Redesigning a nanobody against plastocyanin

The nanobody in this study covered an exposed β-strand of plastocyanin from Rhodobacterales, together with the neighbouring loops and a patch of aromatic side chains. Every structure and binding outcome described here was computed, and none was measured.

Target sequence: MFTRRNLLKTALMLPALSFLRPSAAEAAEHKVRMQSMRFSPVTLTIKAGDSVVFENRGPMEHTATAKDKSWDTGNLRKGKSATITFPNKGTFKYDCRWHSAMQGTIIVE

Starting nanobody sequence: QLQLVESGGGLVQAGGSMRLSCAASRNTDGYYMGWHRQAPGKQRELVAKIYRGFTVYADSVKGRFTISRDNTKNTVYLQMNSLKVEDTAVYYCAANEVGSDYYYWGQGTQVTVSS

Here is the predicted structure of the unmutated complex.
């Protein structure tokens, strides 16, 4: 029969497991420029939890508005920006509310 | 018919923190909920808004302010950290139903950041 000392030695292995905790991935920030009636890049792939800065570099007012309406920058005048955080995976087609030919896609993996 | 009541404003030193709350009079599922602010002599500007976990922040506050929402309490929060004197403004809670241009506004709460 094994002694109680063997059970205590087995319990001492718990501190080693605490060092195997995975580190959290750092969220990234991406940029989409609105200029010349376009989103650049037109398609952007990001990871869940990342953010996107939509920056209006042109003279006309623009929005970046998800076609399913789940997110929207609101109206951005020349030189203005807004940052959107994407919590979950999905593919989000979006356009400008004022210029329907302006189309883009955010792919969240 | 949707009423919004802000609380938590006041005086704070630069570098400090403050949390604003906005209670809605009924369920706000289907609404963007958010915060706008207006400093003296300036136009009202979006600070942050939230819908189904999507968050939007103005550049001037990103990384310092965090919006969150508790649908069980019909309440939206703005955690403001690393406050600057230029954050001094009246902060308004706003609600906007998705697909609508109509906004419900709270009465506003003053935030004053002293140096």
């Amino acid at each position: 029969m094994f002694t109680r000392r063997n059970l205590l030695k087995t319990a001492l292995m718990l501190p080693a497991l605490s060092f195997l905790r995975p580190s959290a991935a750092e969220a990234a920030e991406h940029k989409v420029r609105m200029q010349s009636m376009r989103f650049s890049p037109v398609t952007l792939t990001i990871k869940a939890g990342d953010s996107v800065v939509f920056e209006n570099r042109g003279p006309m007012e623009h929005t970046a508005t998800a076609k399913d309406k789940s997110w929207d920058t609101g109206n951005l005048r020349k030189g203005k920006s807004a940052t959107i955080t994407f919590p979950n995976k999905g593919t989000f087609k979006y356009d400008c509310r004022w210029h329907s030919a302006m189309q883009g896609t955010i792919i969240v993996e | 018919q949707l009423q919004l009541v802000e609380s938590g404003g006041g005086l704070v030193q630069a570098g400090g923190s403050m949390r604003l709350s906005c209670a809605a009079s009924r369920n706000t599922d289907g609404y963007y909920m958010g915060w706008h602010r207006q400093a003296p002599g300036k136009q009202r500007e979006l600070v942050a808004k939230i819908y189904r976990g999507f968050t939007v922040y103005a550049d001037s506050v990103k990384g310092r302010f965090t919006i969150s929402r508790d649908n069980t309490k019909n309440t939206v929060y703005l955690q403001m950290n690393s406050l600057k004197v230029e954050d001094t403004a009246v902060y308004y809670c706003a609600a906007n139903e998705v697909g609508s241009d109509y906004y419900y506004w709270g009465q506003g709460t003053q935030v004053t950041v002293s140096s």

Residues are numbered sequentially along each chain, not by an antibody scheme. In the starting model, Thr55 and Tyr57 of the binder's CDR2 paired backbone to backbone with target Thr85 and Thr83. Binder Phe54 lay against the aromatic patch around target Trp71, while binder Lys49, Lys62 and Asp101 formed salt bridges with target Asp72, Glu29 and Arg97, respectively. Each round made substitutions in the best nanobody so far, called the working design.

1. Y32W, F54A and T55I were made together. In CDR1, Tyr32 had hydrogen-bonded to the backbone of target Lys69. Phe54 had packed against target Ser70, Trp71, Phe86, Pro87 and Phe92, and Thr55 had bonded to target Thr85. The set was predicted to weaken binding and was discarded. No reliable binding mode emerged, possibly because alanine left the aromatic patch largely uncovered.

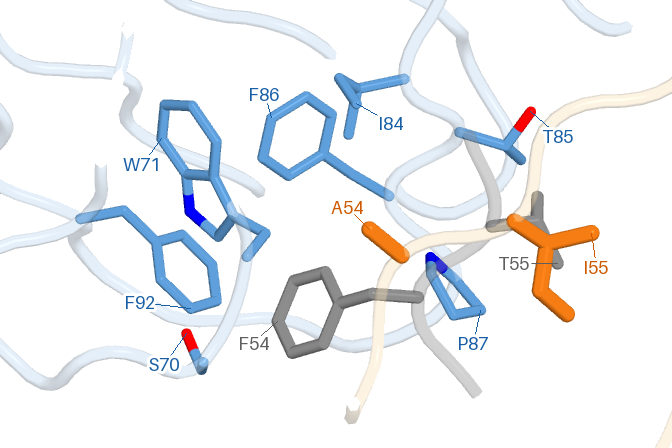
F54A and T55I are shown near target Trp71, Thr85 and Phe92, with old side chains gray, new ones orange and target residues blue. Here and below, any dashes link polar atoms that lie close in one sampled model; the discussion ignores those that don't recur across predictions.

2. F54W and T55N altered the same contacts with the target's aromatic patch and Thr85. These substitutions reduced predicted affinity and were not kept. The variant could not be placed with confidence. Tryptophan may have been too bulky for the patch, although its effect could not be separated from that of asparagine.

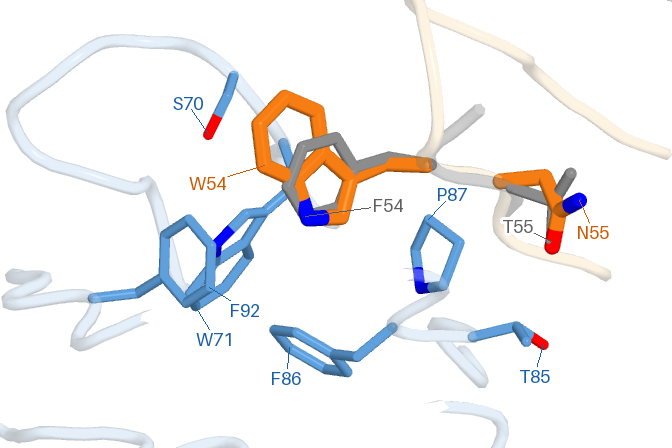
F54W and T55N are laid onto the earlier pose beside target Trp71, Thr85 and Phe92.

3. G53L, F54W and V56T came next. Gly53 had grazed target Thr85 and Pro87, Phe54 had covered the aromatic patch, and Val56 had rested on target Ile84. Modelled binding was weaker than that of the working design, which was retained. The new contacts were uncertain, but crowding at positions 53 and 54, or a hydroxyl beside the nonpolar target Ile84, could have contributed.

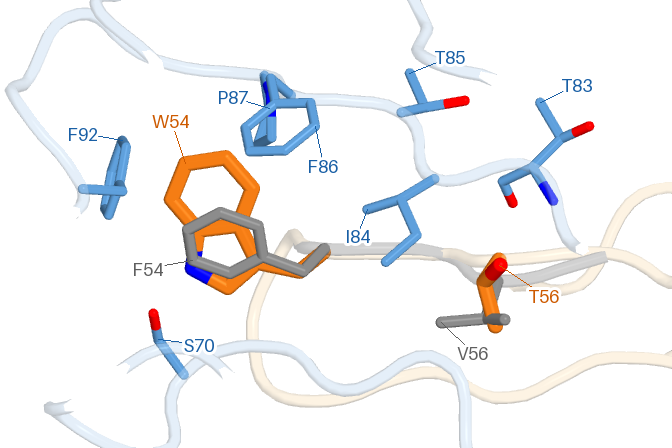
F54W and V56T are superimposed on the earlier pose near target Ile84, Phe86 and Phe92.

4. G53V and T55Y replaced the glycine near target Pro87 and the threonine bonded to target Thr85. The pair left predicted binding about unchanged and was not adopted. Val53 packed against target Pro87 in place of binder Phe54, while Tyr55 lost the hydrogen bonds and only brushed the strand. Binder Lys49 gained packing with target Asp72, and binder Asp59 gained a backbone bond to target Ser81. Gains and losses plausibly cancelled.

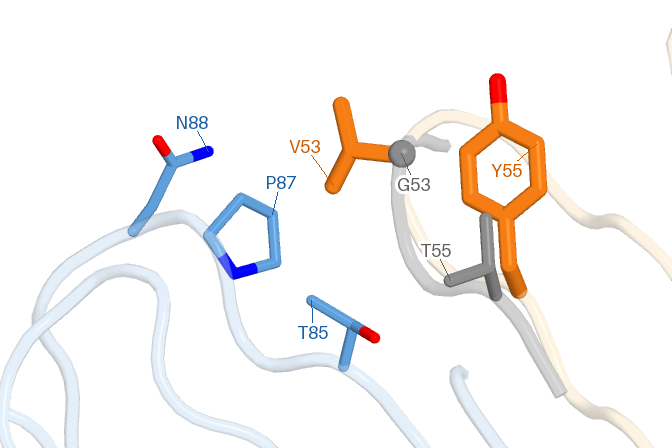
T55Y and G53V appear with target Thr85, Pro87 and Asn88.

5. K49N, V56N and V98E spanned CDR2 and CDR3. Lys49 had engaged both the charge and the backbone of target Asp72, Val56 had touched target Ile84, and Val98 had lain against target Lys69. The substitutions lowered computed affinity and were dropped. No dependable pose was found. Giving up a salt bridge while making two nonpolar contact residues polar was a likely cause.

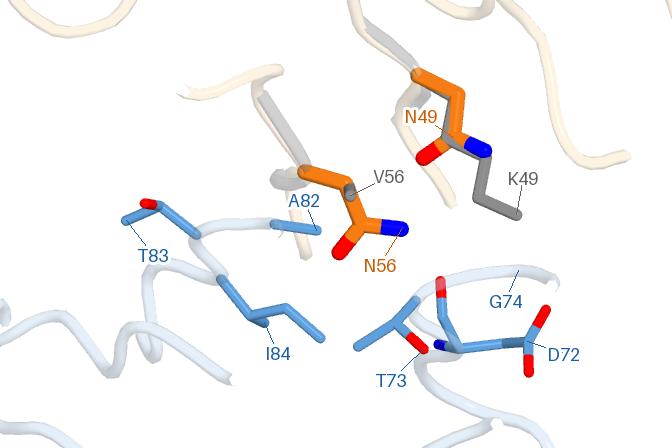
V56N and K49N are laid onto the earlier pose beside target Asp72, Thr73 and Ile84.

6. Y32G and V56Y changed the residues that had met the backbone of target Lys69 and the side chain of target Ile84. Predicted binding fell relative to the working design, which stayed in place. The variant's placement was unresolved. Tyrosine may not have fitted the space valine occupied, and glycine may have loosened CDR1.

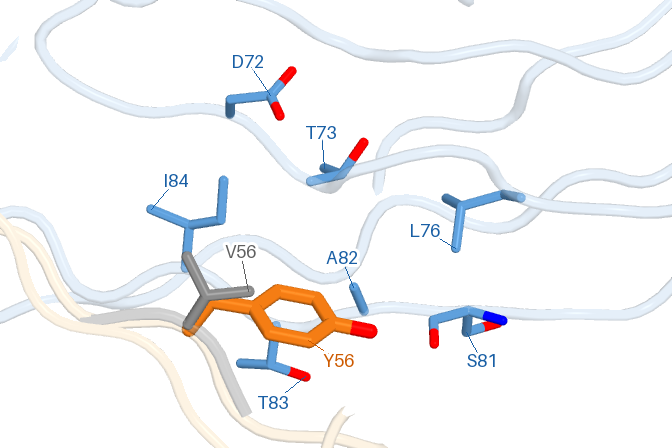
V56Y is overlaid on the earlier pose among target Asp72, Thr73, Leu76 and Ile84.

7. G53W, F54S and T55L rebuilt the stretch facing target Pro87, the aromatic patch and target Thr85. The combination weakened modelled binding and was set aside. Again no trustworthy pose emerged. A small, polar serine would be expected to cover aromatic rings poorly, though either neighbouring substitution could also have mattered.

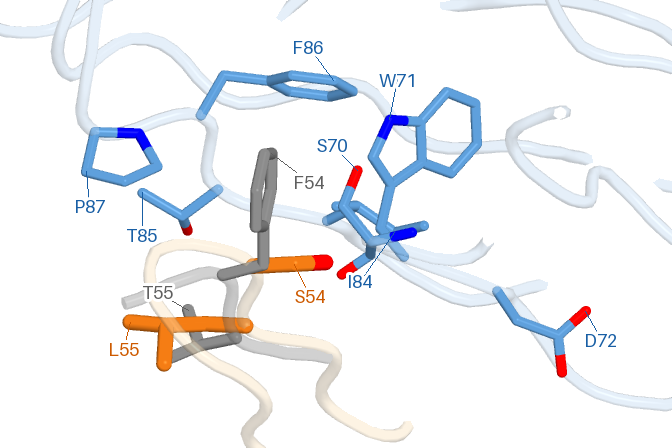
F54S and T55L are placed on the earlier pose near target Trp71, Thr85 and Phe86.

8. R52N and Y57T both lay in CDR2. Arg52 had made no steady contact, and Tyr57 had paired through its backbone with target Thr83. The substitutions greatly enhanced predicted affinity, and both entered the working design. Asn52 only grazed target Pro87, and Thr57 kept the same backbone bond, so the contacts did not explain the gain. Threonine favors β-structure and may have steadied the paired strand.

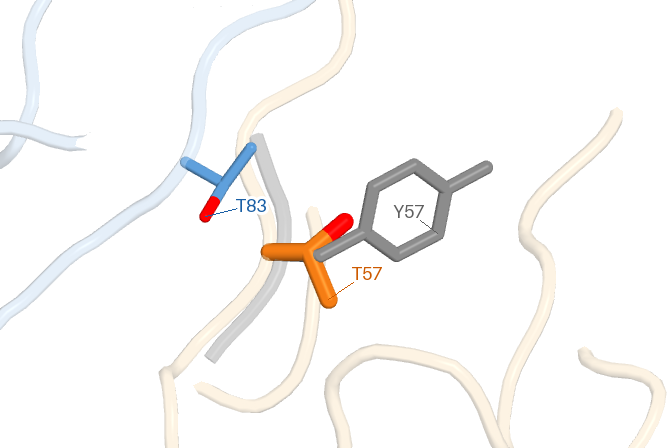
Y57T is shown opposite target Thr83.

9. G53D and V56Q replaced the glycine lightly touching target Thr85 and Pro87 and the valine now packed against target Thr73 and Ile84. Computed binding was far weaker than that of the working design, and neither was kept. With no reliable pose to inspect, one possible explanation was the cost of stripping water from polar groups beside the target's proline and isoleucine.

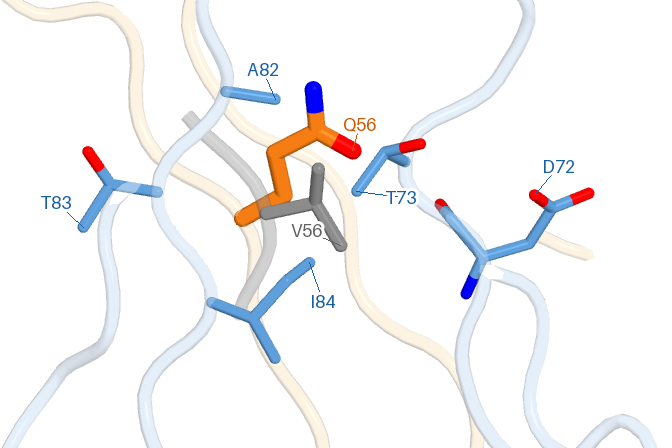
V56Q appears with target Asp72, Thr73 and Ile84.

10. F54I was combined with E97K. Phe54 had spread across target Ser70, Trp71, Phe86, Pro87 and Phe92, whereas Glu97 in CDR3 had no stable partner. The pair was predicted to strengthen binding and was carried forward. Ile54 packed against just Trp71 and Phe92 of the target, and Lys97 made no lasting contact. Binder Tyr32 gained packing with target Ser70, while binder Thr55 lost a side-chain hydrogen bond with target Thr85. Isoleucine may have fitted the patch more comfortably, but the charge reversal could also have helped.

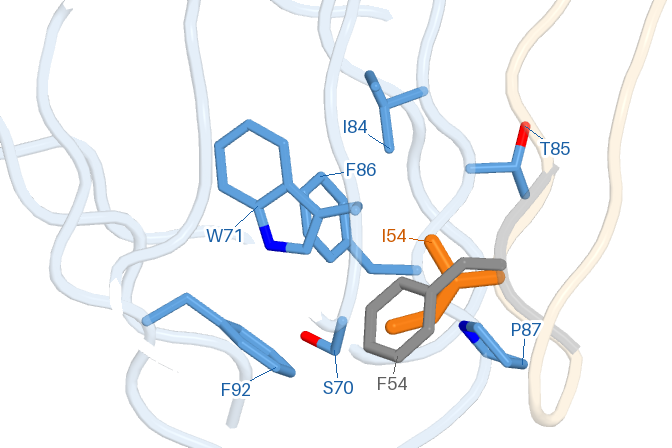
F54I is shown against target Trp71, Phe86, Pro87 and Phe92.

11. Y32R, K49A and Y51F all faced one target loop. Tyr32 had bonded to the backbone of target Lys69 and Trp71 and packed against target Ser70 and Trp71. Lys49 had bonded to the backbone of target Asp72, and Tyr51 had rested on target Ser70. Predicted binding improved, and all three joined the working design. Arg32 only skimmed target Lys69, Ser70 and Asp72, Ala49 had no steady partner, and Phe51 stayed on target Ser70. Elsewhere, binder Asp59 and Lys62 gained hydrogen bonds to target Ser81 and Thr83, and binder Val98 reached target Ser70. The nanobody may thus have traded loop contacts for better seating along the strand.

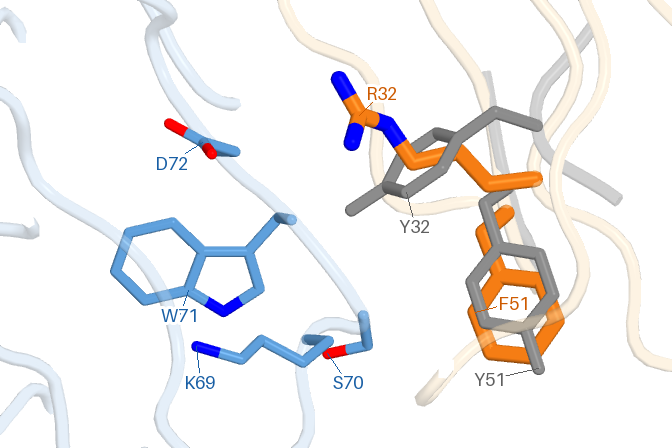
Y32R and Y51F are shown beside target Lys69, Ser70, Trp71 and Asp72.

12. R32N, F51S and N52W replaced the arginine skimming that loop, the ring on target Ser70 and the asparagine grazing target Pro87 and Asn88. The substitutions sharply reduced modelled affinity and were rejected. The nanobody shifted, bringing Trp52 against target Thr65, Lys69 and Arg97 and Asn32 near target Met1 and Phe2, while Ser51 had no stable contact. Removing one ring and adding a larger one next door may have unseated CDR2.

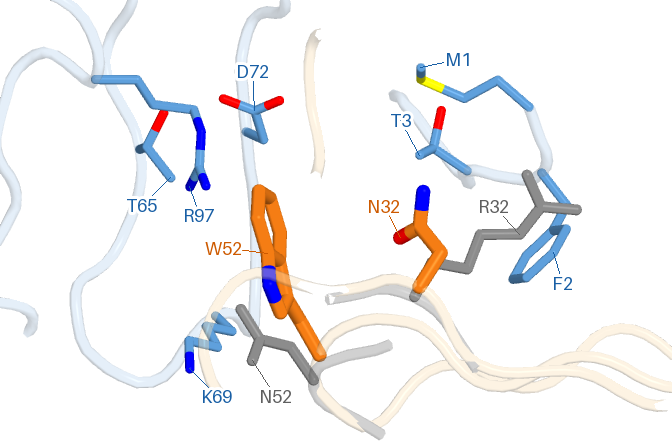
N52W and R32N appear with target Met1, Phe2, Thr65, Lys69 and Arg97, with the old binder laid onto the new pose.

13. G53A and I54V added a carbon to the residue near target Thr85 and Pro87 and removed one from the residue on target Trp71 and Phe92. The pair weakened predicted binding and was not retained. Both new residues packed against target Pro87, and Val54 kept target Trp71 but lost Phe92. Valine was perhaps too short to span the patch.

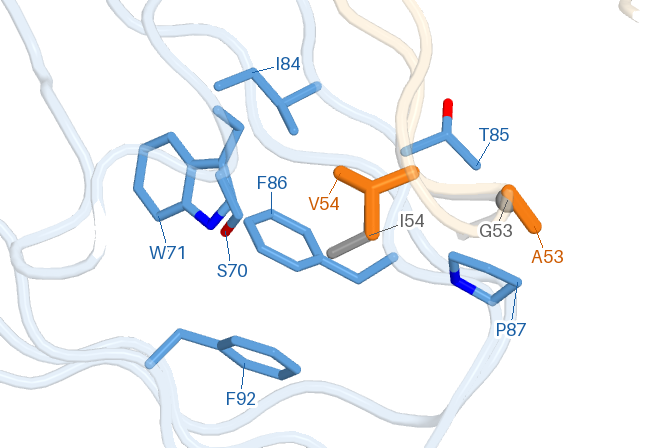
I54V and G53A are shown near target Trp71, Pro87 and Phe92.

14. I54F and T57Q changed the isoleucine on the aromatic patch and the threonine paired with target Thr83. The substitutions reduced computed affinity and were discarded. Phe54 regained its broad contacts and Gln57 kept the backbone bond, but binder Val98 lost target Ser70. Touching more residues evidently did not guarantee a better fit, although losing threonine's strand preference could equally have been responsible.

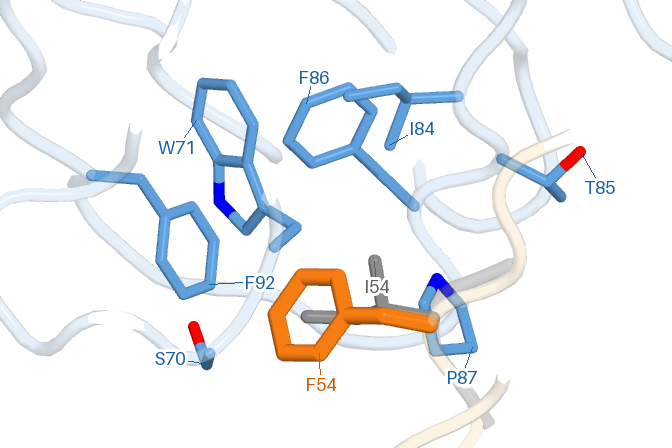
I54F appears with target Ser70, Trp71, Phe86 and Phe92.

15. R32Y, I54F and T57Y restored starting residues at positions that had skimmed the target's Lys69 loop, covered its aromatic patch and paired with its Thr83. Predicted binding fell far below that of the working design, which was kept. Tyr32 packed against target Trp71 and bonded to the backbone of target Asp72. Phe54 spread over the patch, Tyr57 held the backbone bond, and binder Val98 lost target Ser70. These contacts did not account for so large a decline.

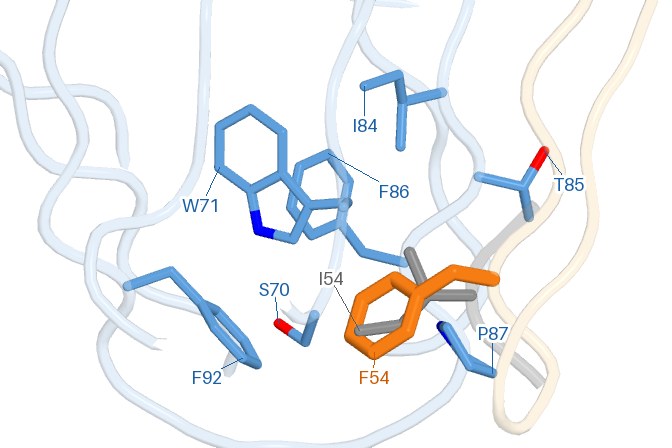
I54F is shown among target Trp71, Phe86, Pro87 and Phe92.

16. I54F and T57Y changed the same residues at the aromatic patch and target Thr83 but left binder Arg32 in place. The pair weakened modelled binding and was dropped. Phe54 and Tyr57 made the same contacts as in round 15, while binder Leu46 reached target Gly74 and binder Thr55 regained its side-chain bond with target Thr85. The added contacts left the loss unexplained. The steeper fall in round 15, which differed only by R32Y, suggested that arginine was preferable in this background.

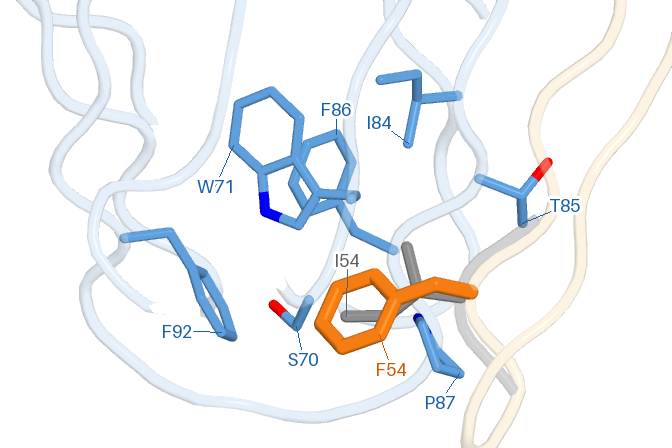
I54F is shown beside target Trp71, Thr85 and Phe92.

17. R32Y and N52S replaced residues in light contact with the target, Arg32 at its Lys69, Ser70 and Asp72, and Asn52 at its Pro87 and Asn88. The substitutions greatly reduced predicted affinity and were not adopted. Tyr32 packed against target Ser70, and Ser52 had no steady partner. Binder Lys62 lost its hydrogen bond to target Thr83, and binder Val98 lost target Ser70. As in round 15, tyrosine may have disturbed the seating on the loop or removed a loose attraction to target Asp72.

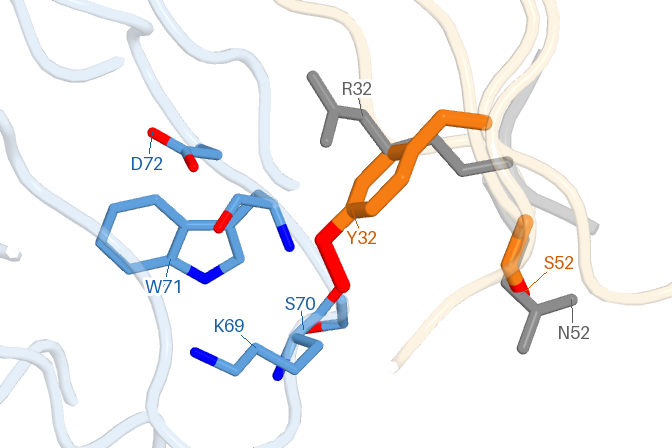
R32Y and N52S appear with target Lys69, Ser70, Trp71 and Asp72.

The best design was that of round 11, carrying Y32R, K49A, Y51F, R52N, F54I, Y57T and E97K. It was predicted to bind far better than the starting nanobody, and its interface was modelled with confidence.

Final nanobody sequence: QLQLVESGGGLVQAGGSMRLSCAASRNTDGYRMGWHRQAPGKQRELVAAIFNGITVTADSVKGRFTISRDNTKNTVYLQMNSLKVEDTAVYYCAANKVGSDYYYWGQGTQVTVSS

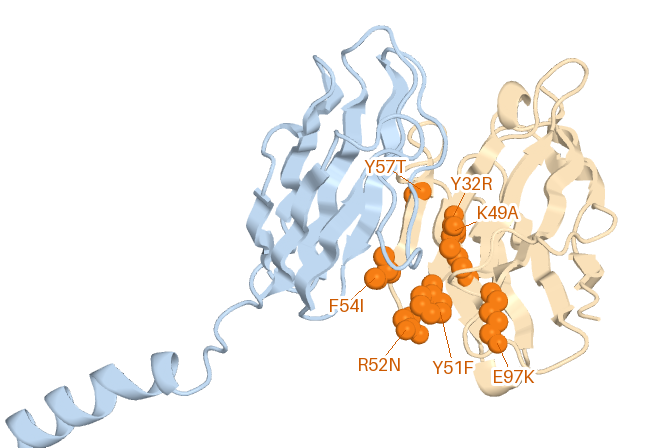
The final complex is shown with the target pale blue, the binder pale orange and side chains that differ from the start as orange spheres.

The predictions favored a binder that paired with the target's exposed strand, using the backbones of Thr55, Thr57 and Asp59 against target Thr85, Thr83 and Ser81. Binder Lys62 supported this pairing with a positive charge for target Glu29 and a hydrogen bond to target Thr83. Nonpolar side chains completed the interface: Ile54 on target Trp71 and Phe92, Val56 on target Asp72, Thr73 and Ile84, Phe51 on target Ser70, and Val98 on target Lys69 and Ser70. At the rim, the favored design carried Arg32 and Asn52, although both touched the target only lightly.

Because substitutions came in groups, most single-position preferences remained inferences. The predictions disfavored designs with polar or bulky replacements for binder Val56, with small residues or tryptophan at position 54, or with serine and tryptophan at positions 51 and 52. They also disfavored the combinations that returned aromatic rings to positions 32, 54 and 57, even when the binder then touched more of the target.